# Nanobody design against a small hydrophilic Streptomyces protein

A lone histidine, the only one in the target sequence, sits in the middle of this binding site, on a helical surface where exposed leucines alternate with charged and polar side chains. The target is a small hydrophilic protein from an unclassified Streptomyces, possibly just one domain of it, and the binder is a 118-residue nanobody (VHH). All structures and outcomes here are computed by a model, so binding is predicted rather than measured.

Target sequence: MTMGDEAAQQRKESEQRLLKAEHEVLGRENDLKDALRGDDPEAITRFRERLGEARRGLRNARGALER

Starting nanobody: QVQLQESGGGLVQPGGSLRLSCIASGRIKDPNSRGWFRQVPGKERTFVSGIRADSGVFYYVNSVKGRFTISRDRAKNTVYLQMNSLKPEDTAVYYCAALDRIENSSYWGQGTQVTVSS

Computed backbone of the complex, before any changes:
């Protein structure tokens, strides 16, 4: 394994983490939409919090990849 | 107006194959994060696979690894999900999704039914 191979693998892993964070946001947005449609106050509160966490994770993953 | 449109669903026997397509059109500025979710009636919509359209980097949930392949055609703004070795538990409505990284907004297609039955 060369230095170039290690850097390419690290970038691939960082892009995978970003992709996972993006999908987490997508899933939590859908969960919140469903909770609002069902007018379930506990679910609404829970998924608002989880969506906030997912969005922070996305910002972190973007920052790590972009420097 | 942003549109994602799925196609390729249908009825197949166990062990069969289907290829789903998702075309993105309209004013999605950066539809780079693309993916597939699926949903069984009465249950939450769950992640299946995702791909970054620019790099081709991909991810799968464990239950579909080795059987499903995600890919893209950037010129057509289309993402594919090749589904092989289909099982009854893969029966669901499959939705494509995109996250617009610039607008931080998500988009969903209308869904395409996949039914795997003897």
């Amino acid at each position: 394994m060369t230095m170039g191979d290690e850097a390419a693998q690290q970038r691939k892993e960082s892009e995978q983490r970003l992709l996972k964070a993006e999908h987490e946001v997508l899933g939590r947005e859908n969960d919140l939409k469903d909770a609002l449609r069902g007018d379930d106050p506990e679910a609404i509160t829970r998924f608002r919090e989880r969506l906030g966490e997912a969005r922070r994770g996305l910002r972190n993953a973007r920052g790590a990849l972009e420097r | 107006q942003v549109q994602l449109q799925e196609s390729g669903g249908g009825l197949v026997q166990p062990g069969g194959s289907l290829r789903l397509s998702c075309i993105a059109s309209g004013r999605i500025k950066d539809p780079n994060s693309r993916g597939w979710f699926r949903q069984v009636p009465g249950k939450e919509r769950t992640f299946v696979s995702g791909i970054r359209a620019d790099s081709g980097v991909f991810y799968y949930v464990n239950s579909v690894k080795g059987r499903f392949t995600i890919s893209r055609d950037r010129a057509k703004n289309t993402v594919y999900l090749q589904m092989n070795s289909l099982k009854p538990e893969d029966t669901a409505v499959y939705y494509c999704a995109a996250l617009d990284r610039i607008e931080n907004s998500s988009y969903w297609g209308q869904g395409t039914q996949v039914t795997v039955s003897s």

Numbering runs sequentially along each chain and follows no antibody scheme. At the start, the binder's framework residues Phe37 and Phe47 rest against that histidine, target His23. CDR2 covers the target from Glu15 to Glu22, while CDR3 and framework Trp108 reach target Leu26 and Asn30. Each candidate carries one binder substitution and is compared with the working design, the best so far.

## 1. Arg101 to Ser

Replacing Arg101 with Ser in CDR3 leaves the prediction about level. The arginine only grazes target Leu18 and Glu22, and serine keeps a faint contact with Glu22. The long, charged side chain seems to contribute little here, and the starting sequence remains the working design.

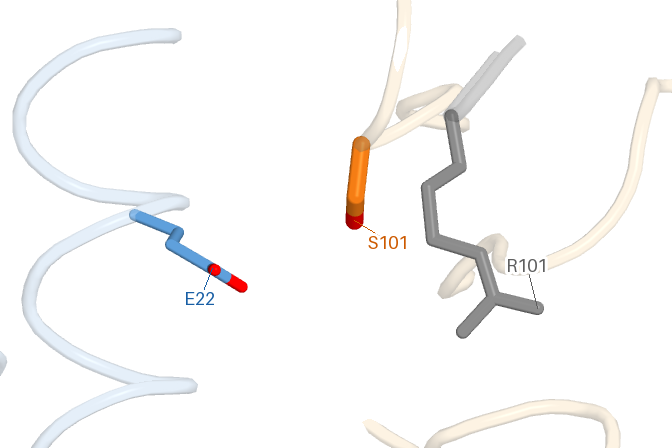
Arg101 to Ser near target Glu22, with the old binder laid onto the new pose, the old side chain in gray, the new one in orange and target residues in blue. Each close-up shows one of several predicted models, with close polar atoms joined by dashes; only those that persist from model to model count as bonds in the text.

## 2. Tyr59 to Arg

With Tyr59 changed to Arg in CDR2, the candidate comes out far behind in the prediction. Tyrosine lies against target Lys20, whereas the arginine variant cannot be placed reliably. Exchanging a flat ring for a positive charge beside a lysine plausibly costs packing and adds repulsion.

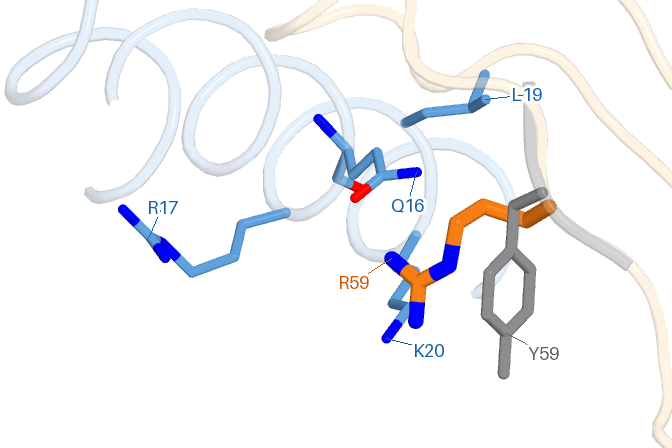
Tyr59 to Arg, laid onto the earlier design's pose, with target Gln16, Arg17, Leu19 and Lys20.

## 3. Gly50 to Lys

Changing Gly50 to Lys in CDR2 makes the modelled interface deteriorate sharply. Glycine sits just within reach of target Leu19 and His23, and with lysine the model finds no convincing arrangement. There is probably too little room for a long side chain.

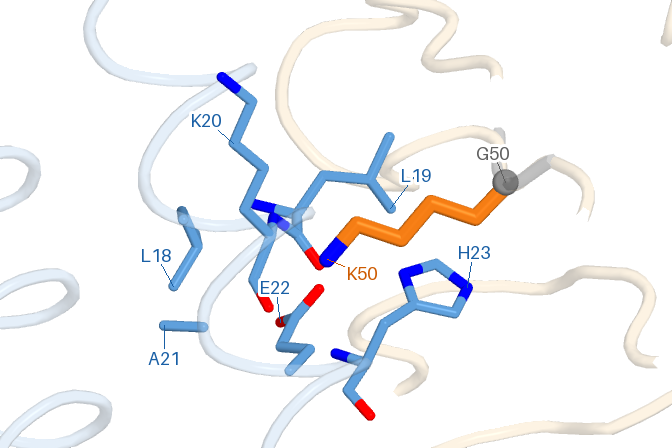
Gly50 to Lys, laid onto the earlier design's pose, with target Leu18 through His23.

## 4. Tyr59 to Ser

The Tyr59 to Ser candidate comes out behind in the prediction. Where the ring presses on target Lys20, serine only brushes Leu19 and Lys20. It keeps a hydroxyl but appears too short to cover the lysine's hydrocarbon stem as well.

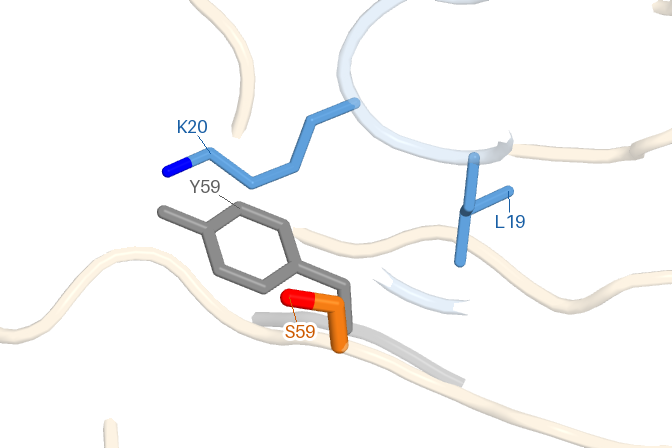
Tyr59 to Ser beside target Leu19 and Lys20.

## 5. Gly50 to Ile

Substituting Gly50 to Ile puts the candidate far behind in the prediction. The light contact with target Leu19 and His23 gives way to an uncertain placement of the whole binder. Isoleucine would suit a leucine neighbor chemically, so bulk is a likelier problem than polarity.

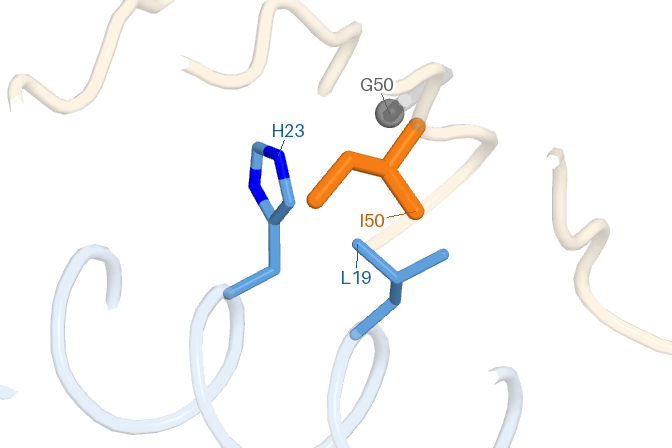
Gly50 to Ile beside target Leu19 and His23.

## 6. Ser106 to Gly

With Ser106 changed to Gly in CDR3, the modelled interface improves. Serine rests on target Leu26, which glycine hardly reaches, and elsewhere binder Asn32 gains a hydrogen bond to target Glu22. Removing a polar group beside a leucine, or freeing the loop backbone, may help the binder settle, though the contacts do not establish the cause. This candidate becomes the working design.

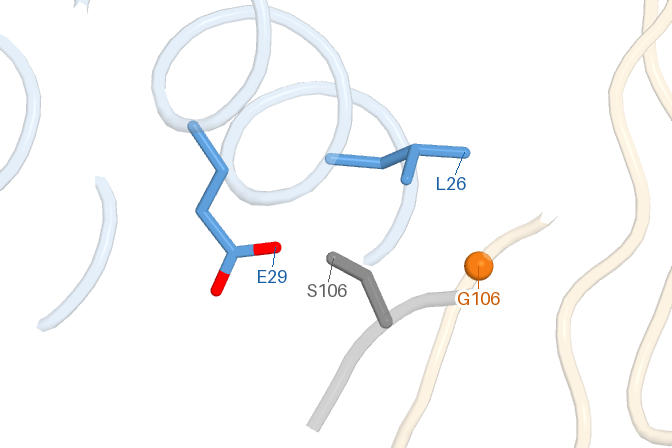
Ser106 to Gly near target Leu26 and Glu29.

## 7. Arg34 to Met

Arg34 to Met, in CDR1, makes no real difference to the prediction. Both side chains only skim target His23, so the charge seems dispensable. Binder Asn32 loses its hydrogen bond to target Glu22 without evident cost, which cautions against crediting that bond for the previous gain. Arg34 stays.

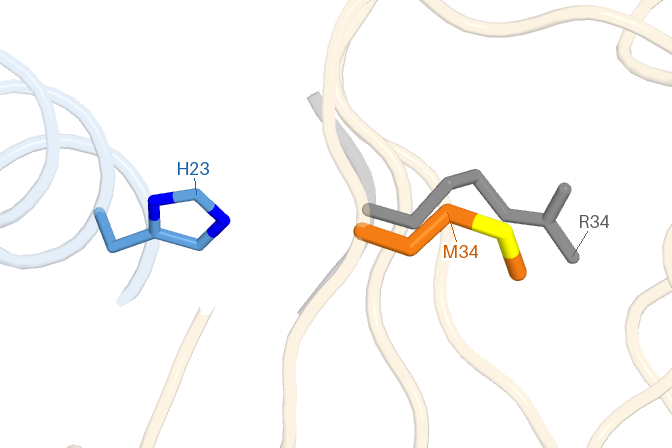
Arg34 to Met beside target His23.

## 8. Phe58 to Met

The modelled interface holds steady when Phe58 becomes Met in CDR2. Either residue bonds to target Gln16 through its backbone, which probably explains the tolerance. Binder Ser55 picks up a hydrogen bond to target Glu15 and binder Tyr59 meets target Leu19, but with no net gain Phe58 is kept.

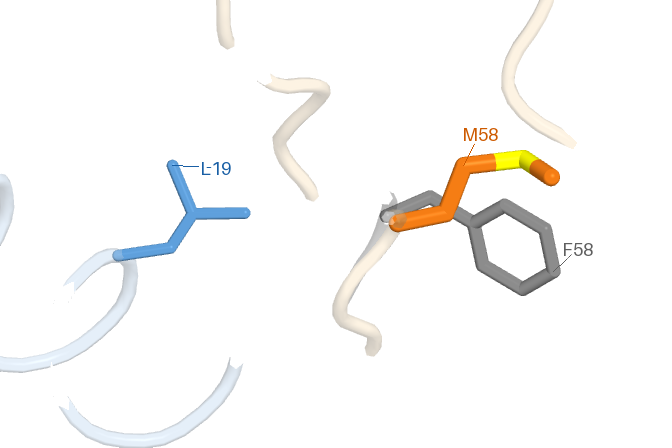
Phe58 to Met near target Leu19.

## 9. Tyr59 to Ser

Tyr59 to Ser, now on the Gly106 background, comes out behind in the prediction. Here tyrosine both packs against target Lys20 and hydrogen-bonds to it. Serine touches Gln16 and Lys20 but makes no such bond. The result could reflect the loss of either the bond or the ring's broad surface.

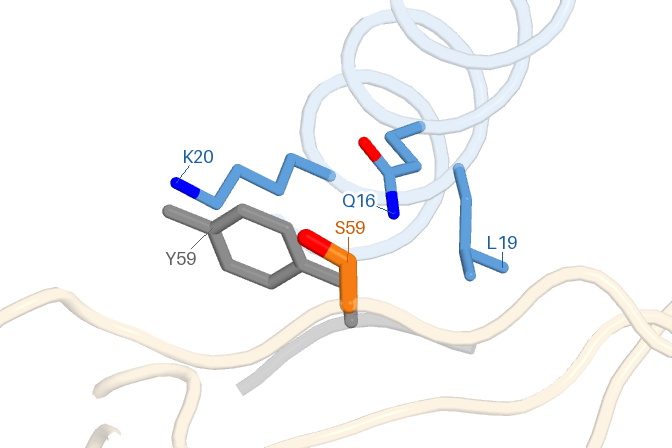
Tyr59 to Ser among target Gln16, Leu19 and Lys20.

## 10. Gly50 to Phe

The modelled interface deteriorates severely with Gly50 changed to Phe. Glycine's close approach to target Leu19 and His23 is replaced by a complex the model cannot settle on. Charged, branched and aromatic side chains have now fared alike, suggesting that the helix needs this space clear.

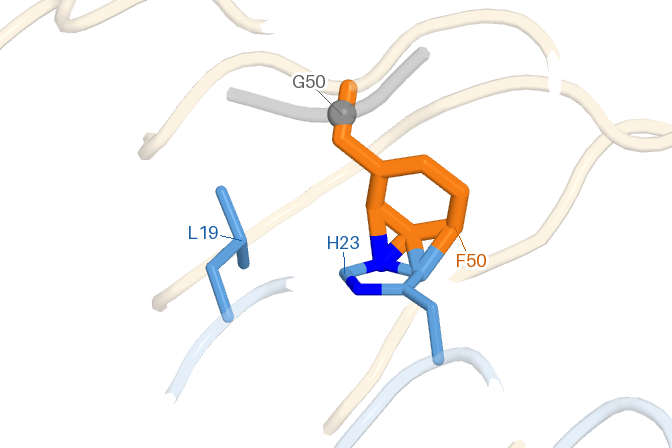
Gly50 to Phe beside target Leu19 and His23.

## 11. Tyr59 to His

Changing Tyr59 to His leaves the candidate far behind in the prediction. Histidine still lies against target Lys20 but drops the hydrogen bond. Other links disappear too: binder Asn32 to target Glu22, the salt bridge from binder Glu44 to target Arg28, and the backbone bond from binder Arg45 to target Asp31. The smaller, more polar ring may seat the binder differently across the whole site.

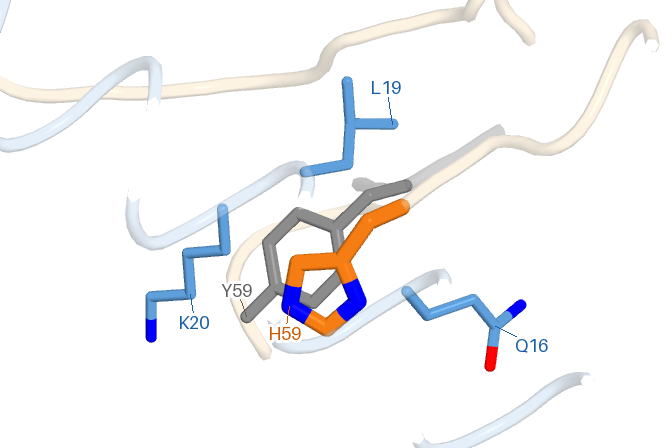
Tyr59 to His among target Gln16, Leu19 and Lys20.

## 12. Leu99 to Arg

Leu99 to Arg, in CDR3, causes a large deterioration in the modelled interface. Both residues pack against target Glu22 and Leu26, and arginine forms no salt bridge with the glutamate. Binder Trp108 gains contact with target Gly27, while binder Arg45 loses its backbone bond to target Asp31. These small shifts hardly explain the drop, but an unpaired charge near target Leu26 and Arg62 could be costly.

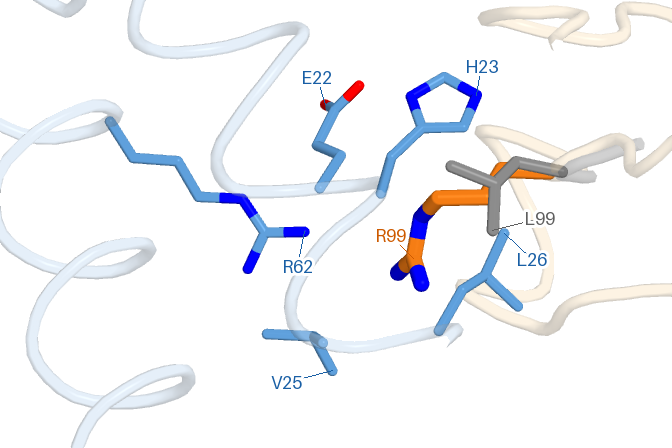
Leu99 to Arg with target Glu22, His23, Val25, Leu26 and Arg62.

## 13. Arg52 to Tyr

With Arg52 changed to Tyr in CDR2, the candidate comes out ahead in the prediction. Arginine forms salt bridges with target Glu15 and Glu22 and leans on Leu19. Tyrosine packs against all three and hydrogen-bonds to Glu22 and the Leu19 backbone. A rigid ring with a polar tip seems to suit this mixed patch better than a flexible charge, whose exposed salt bridges compete with water.

In CDR1, binder Ser33 replaces Asn32 as a hydrogen-bond partner of target Glu22, and the Arg34 backbone bonds to target His23. Binder Glu44 now rests against target Asp31, which loses its bond to binder Arg45. Tyr52 joins Gly106 in the working design.

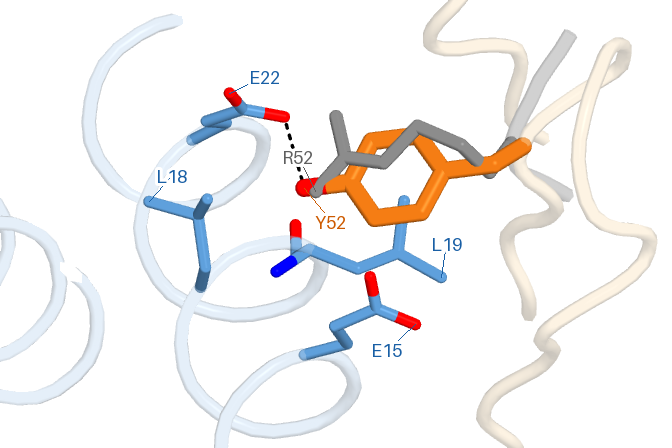
Arg52 to Tyr among target Glu15, Leu18, Leu19 and Glu22.

## 14. Arg34 to Val

Arg34 to Val comes out roughly even in the prediction. The backbone bond to target His23 fades to a slight touch, and the bonds from binder Ser33 to target Glu22 and binder Tyr59 to target Lys20 also go. Binder Trp108 gains contact with target Gly27. None of the lost bonds appears essential, and the working design is unchanged.

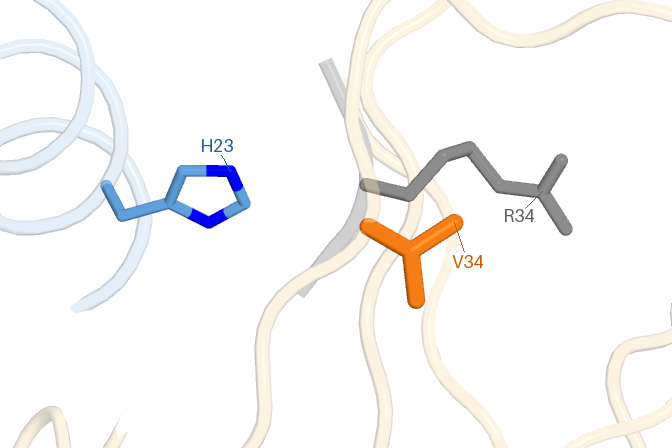
Arg34 to Val beside target His23.

## 15. Tyr59 to Phe

The prediction scarcely moves for Tyr59 to Phe. Phenylalanine cannot hydrogen-bond to target Lys20, but it packs against Gln16, Leu19 and Lys20. Binder Arg101 gains packing and a salt bridge with target Glu22, while binder Ser33, Arg34 and Glu44 lose their new contacts. Set beside the other substitutions at 59, this suggests that the six-membered ring matters more than the hydroxyl. Tyr59 is retained.

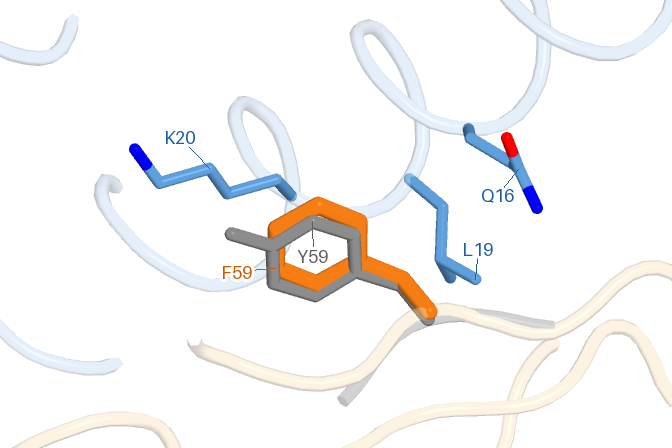
Tyr59 to Phe among target Gln16, Leu19 and Lys20.

## 16. Tyr52 to Trp

Taking Tyr52 to Trp leaves the modelled interface about as good as before. Tryptophan keeps the packing and the hydrogen bond to target Glu22, extends to Leu18, and gives up the bond to the Leu19 backbone. Binder Arg101 pairs with target Glu22, while binder Ser33 and Arg34 lose their bonds. Either aromatic donor apparently fits this patch, and Tyr52 stays.

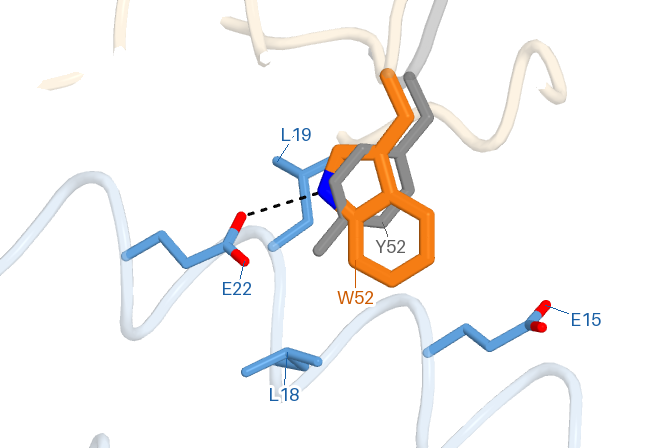
Tyr52 to Trp among target Glu15, Leu18, Leu19 and Glu22.

## 17. Ile51 to Phe

Ile51 to Phe, in CDR2, falls far behind in the prediction. Isoleucine has only marginal contact with target Leu19, yet the variant yields no dependable binding arrangement. This position usually faces into a nanobody's own core, so a larger ring might distort the strand carrying Gly50 and Tyr52.

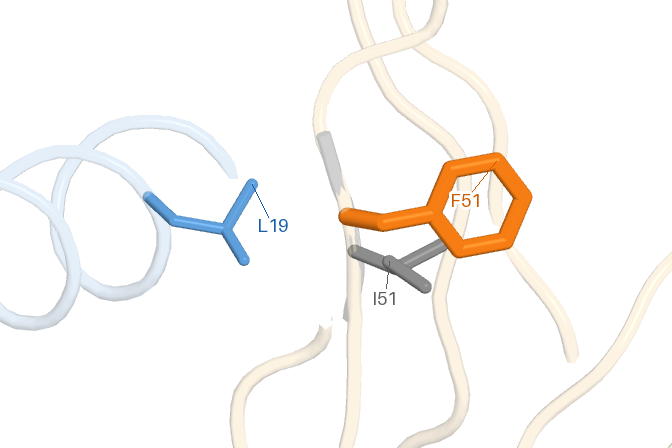
Ile51 to Phe near target Leu19.

## 18. Tyr59 to Asp

When Tyr59 becomes Asp, the modelled interface deteriorates steeply. The packing and hydrogen bond with target Lys20 give way to an unreliable placement. Although aspartate could in principle pair with lysine, opposite charge does not seem to make up for the missing ring.

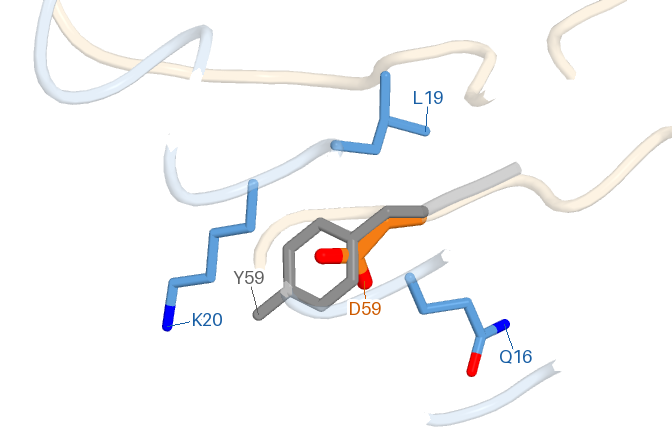
Tyr59 to Asp, laid onto the earlier design's pose, with target Gln16, Leu19 and Lys20.

## 19. Ser33 to Thr

Ser33 to Thr, in CDR1, finishes about level in the prediction. Serine's hydrogen bond to target Glu22 is traded for packing on His23. Binder Arg101 pairs with target Glu22 and binder Arg45 bonds to target Asp31, while the binder loses contacts from Arg34 to His23, Tyr52 to Glu22 and Val57 to Gln16. The exchanges appear to balance, and Ser33 is kept.

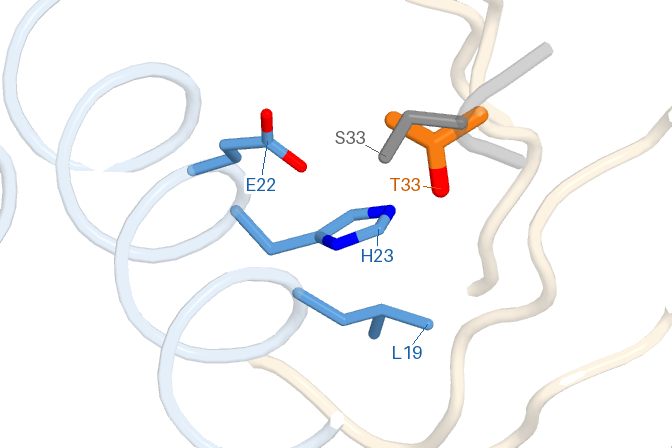
Ser33 to Thr with target Leu19, Glu22 and His23.

## The resulting design

The best design overall is candidate 13, which combines Ser106 to Gly with Arg52 to Tyr. It comes out far ahead of the starting nanobody in the prediction, and the model is moderately confident of its interface.

Final nanobody: QVQLQESGGGLVQPGGSLRLSCIASGRIKDPNSRGWFRQVPGKERTFVSGIYADSGVFYYVNSVKGRFTISRDRAKNTVYLQMNSLKPEDTAVYYCAALDRIENSGYWGQGTQVTVSS

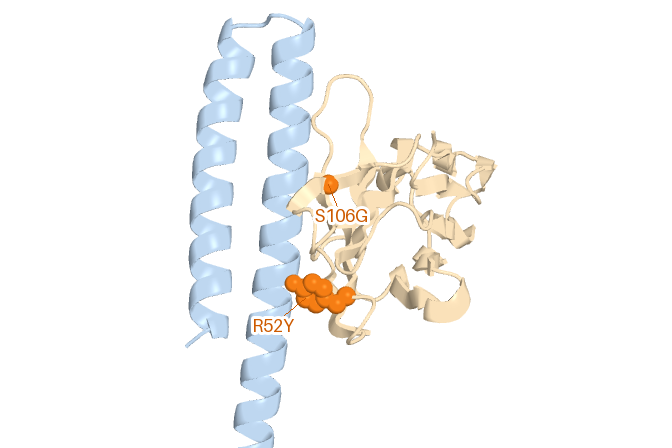
The whole final complex, with the target in pale blue, the binder in pale orange and the side chains that differ from the start as orange spheres.

## What this target wants from a binder

The predictions favor aromatic coverage of the target helix. Binder position 52 does best with a ring that can donate a hydrogen bond, Tyr or Trp, across target Glu15, Leu19 and Glu22. Position 59 favors Tyr or Phe against target Lys20. In CDR3, Leu is preferred to Arg at 99, and Gly to Ser at 106.

The framework supplies much of the remaining modelled interface, although these positions were not varied. Binder Phe37 and Phe47 meet target His23, binder Trp108 covers target Leu26 and Asn30, and binder Glu44 forms a salt bridge with target Arg50. Positions 33, 34, 58 and 101 tolerate the substitutions tried without a predicted gain.

The changes to avoid are bulk in place of Gly50, a ring in place of Ile51, Ser, His or a charged residue at 59, and Arg at 99. Despite the target's many charges, the predictions favor close-fitting rings over attempts to match those charges.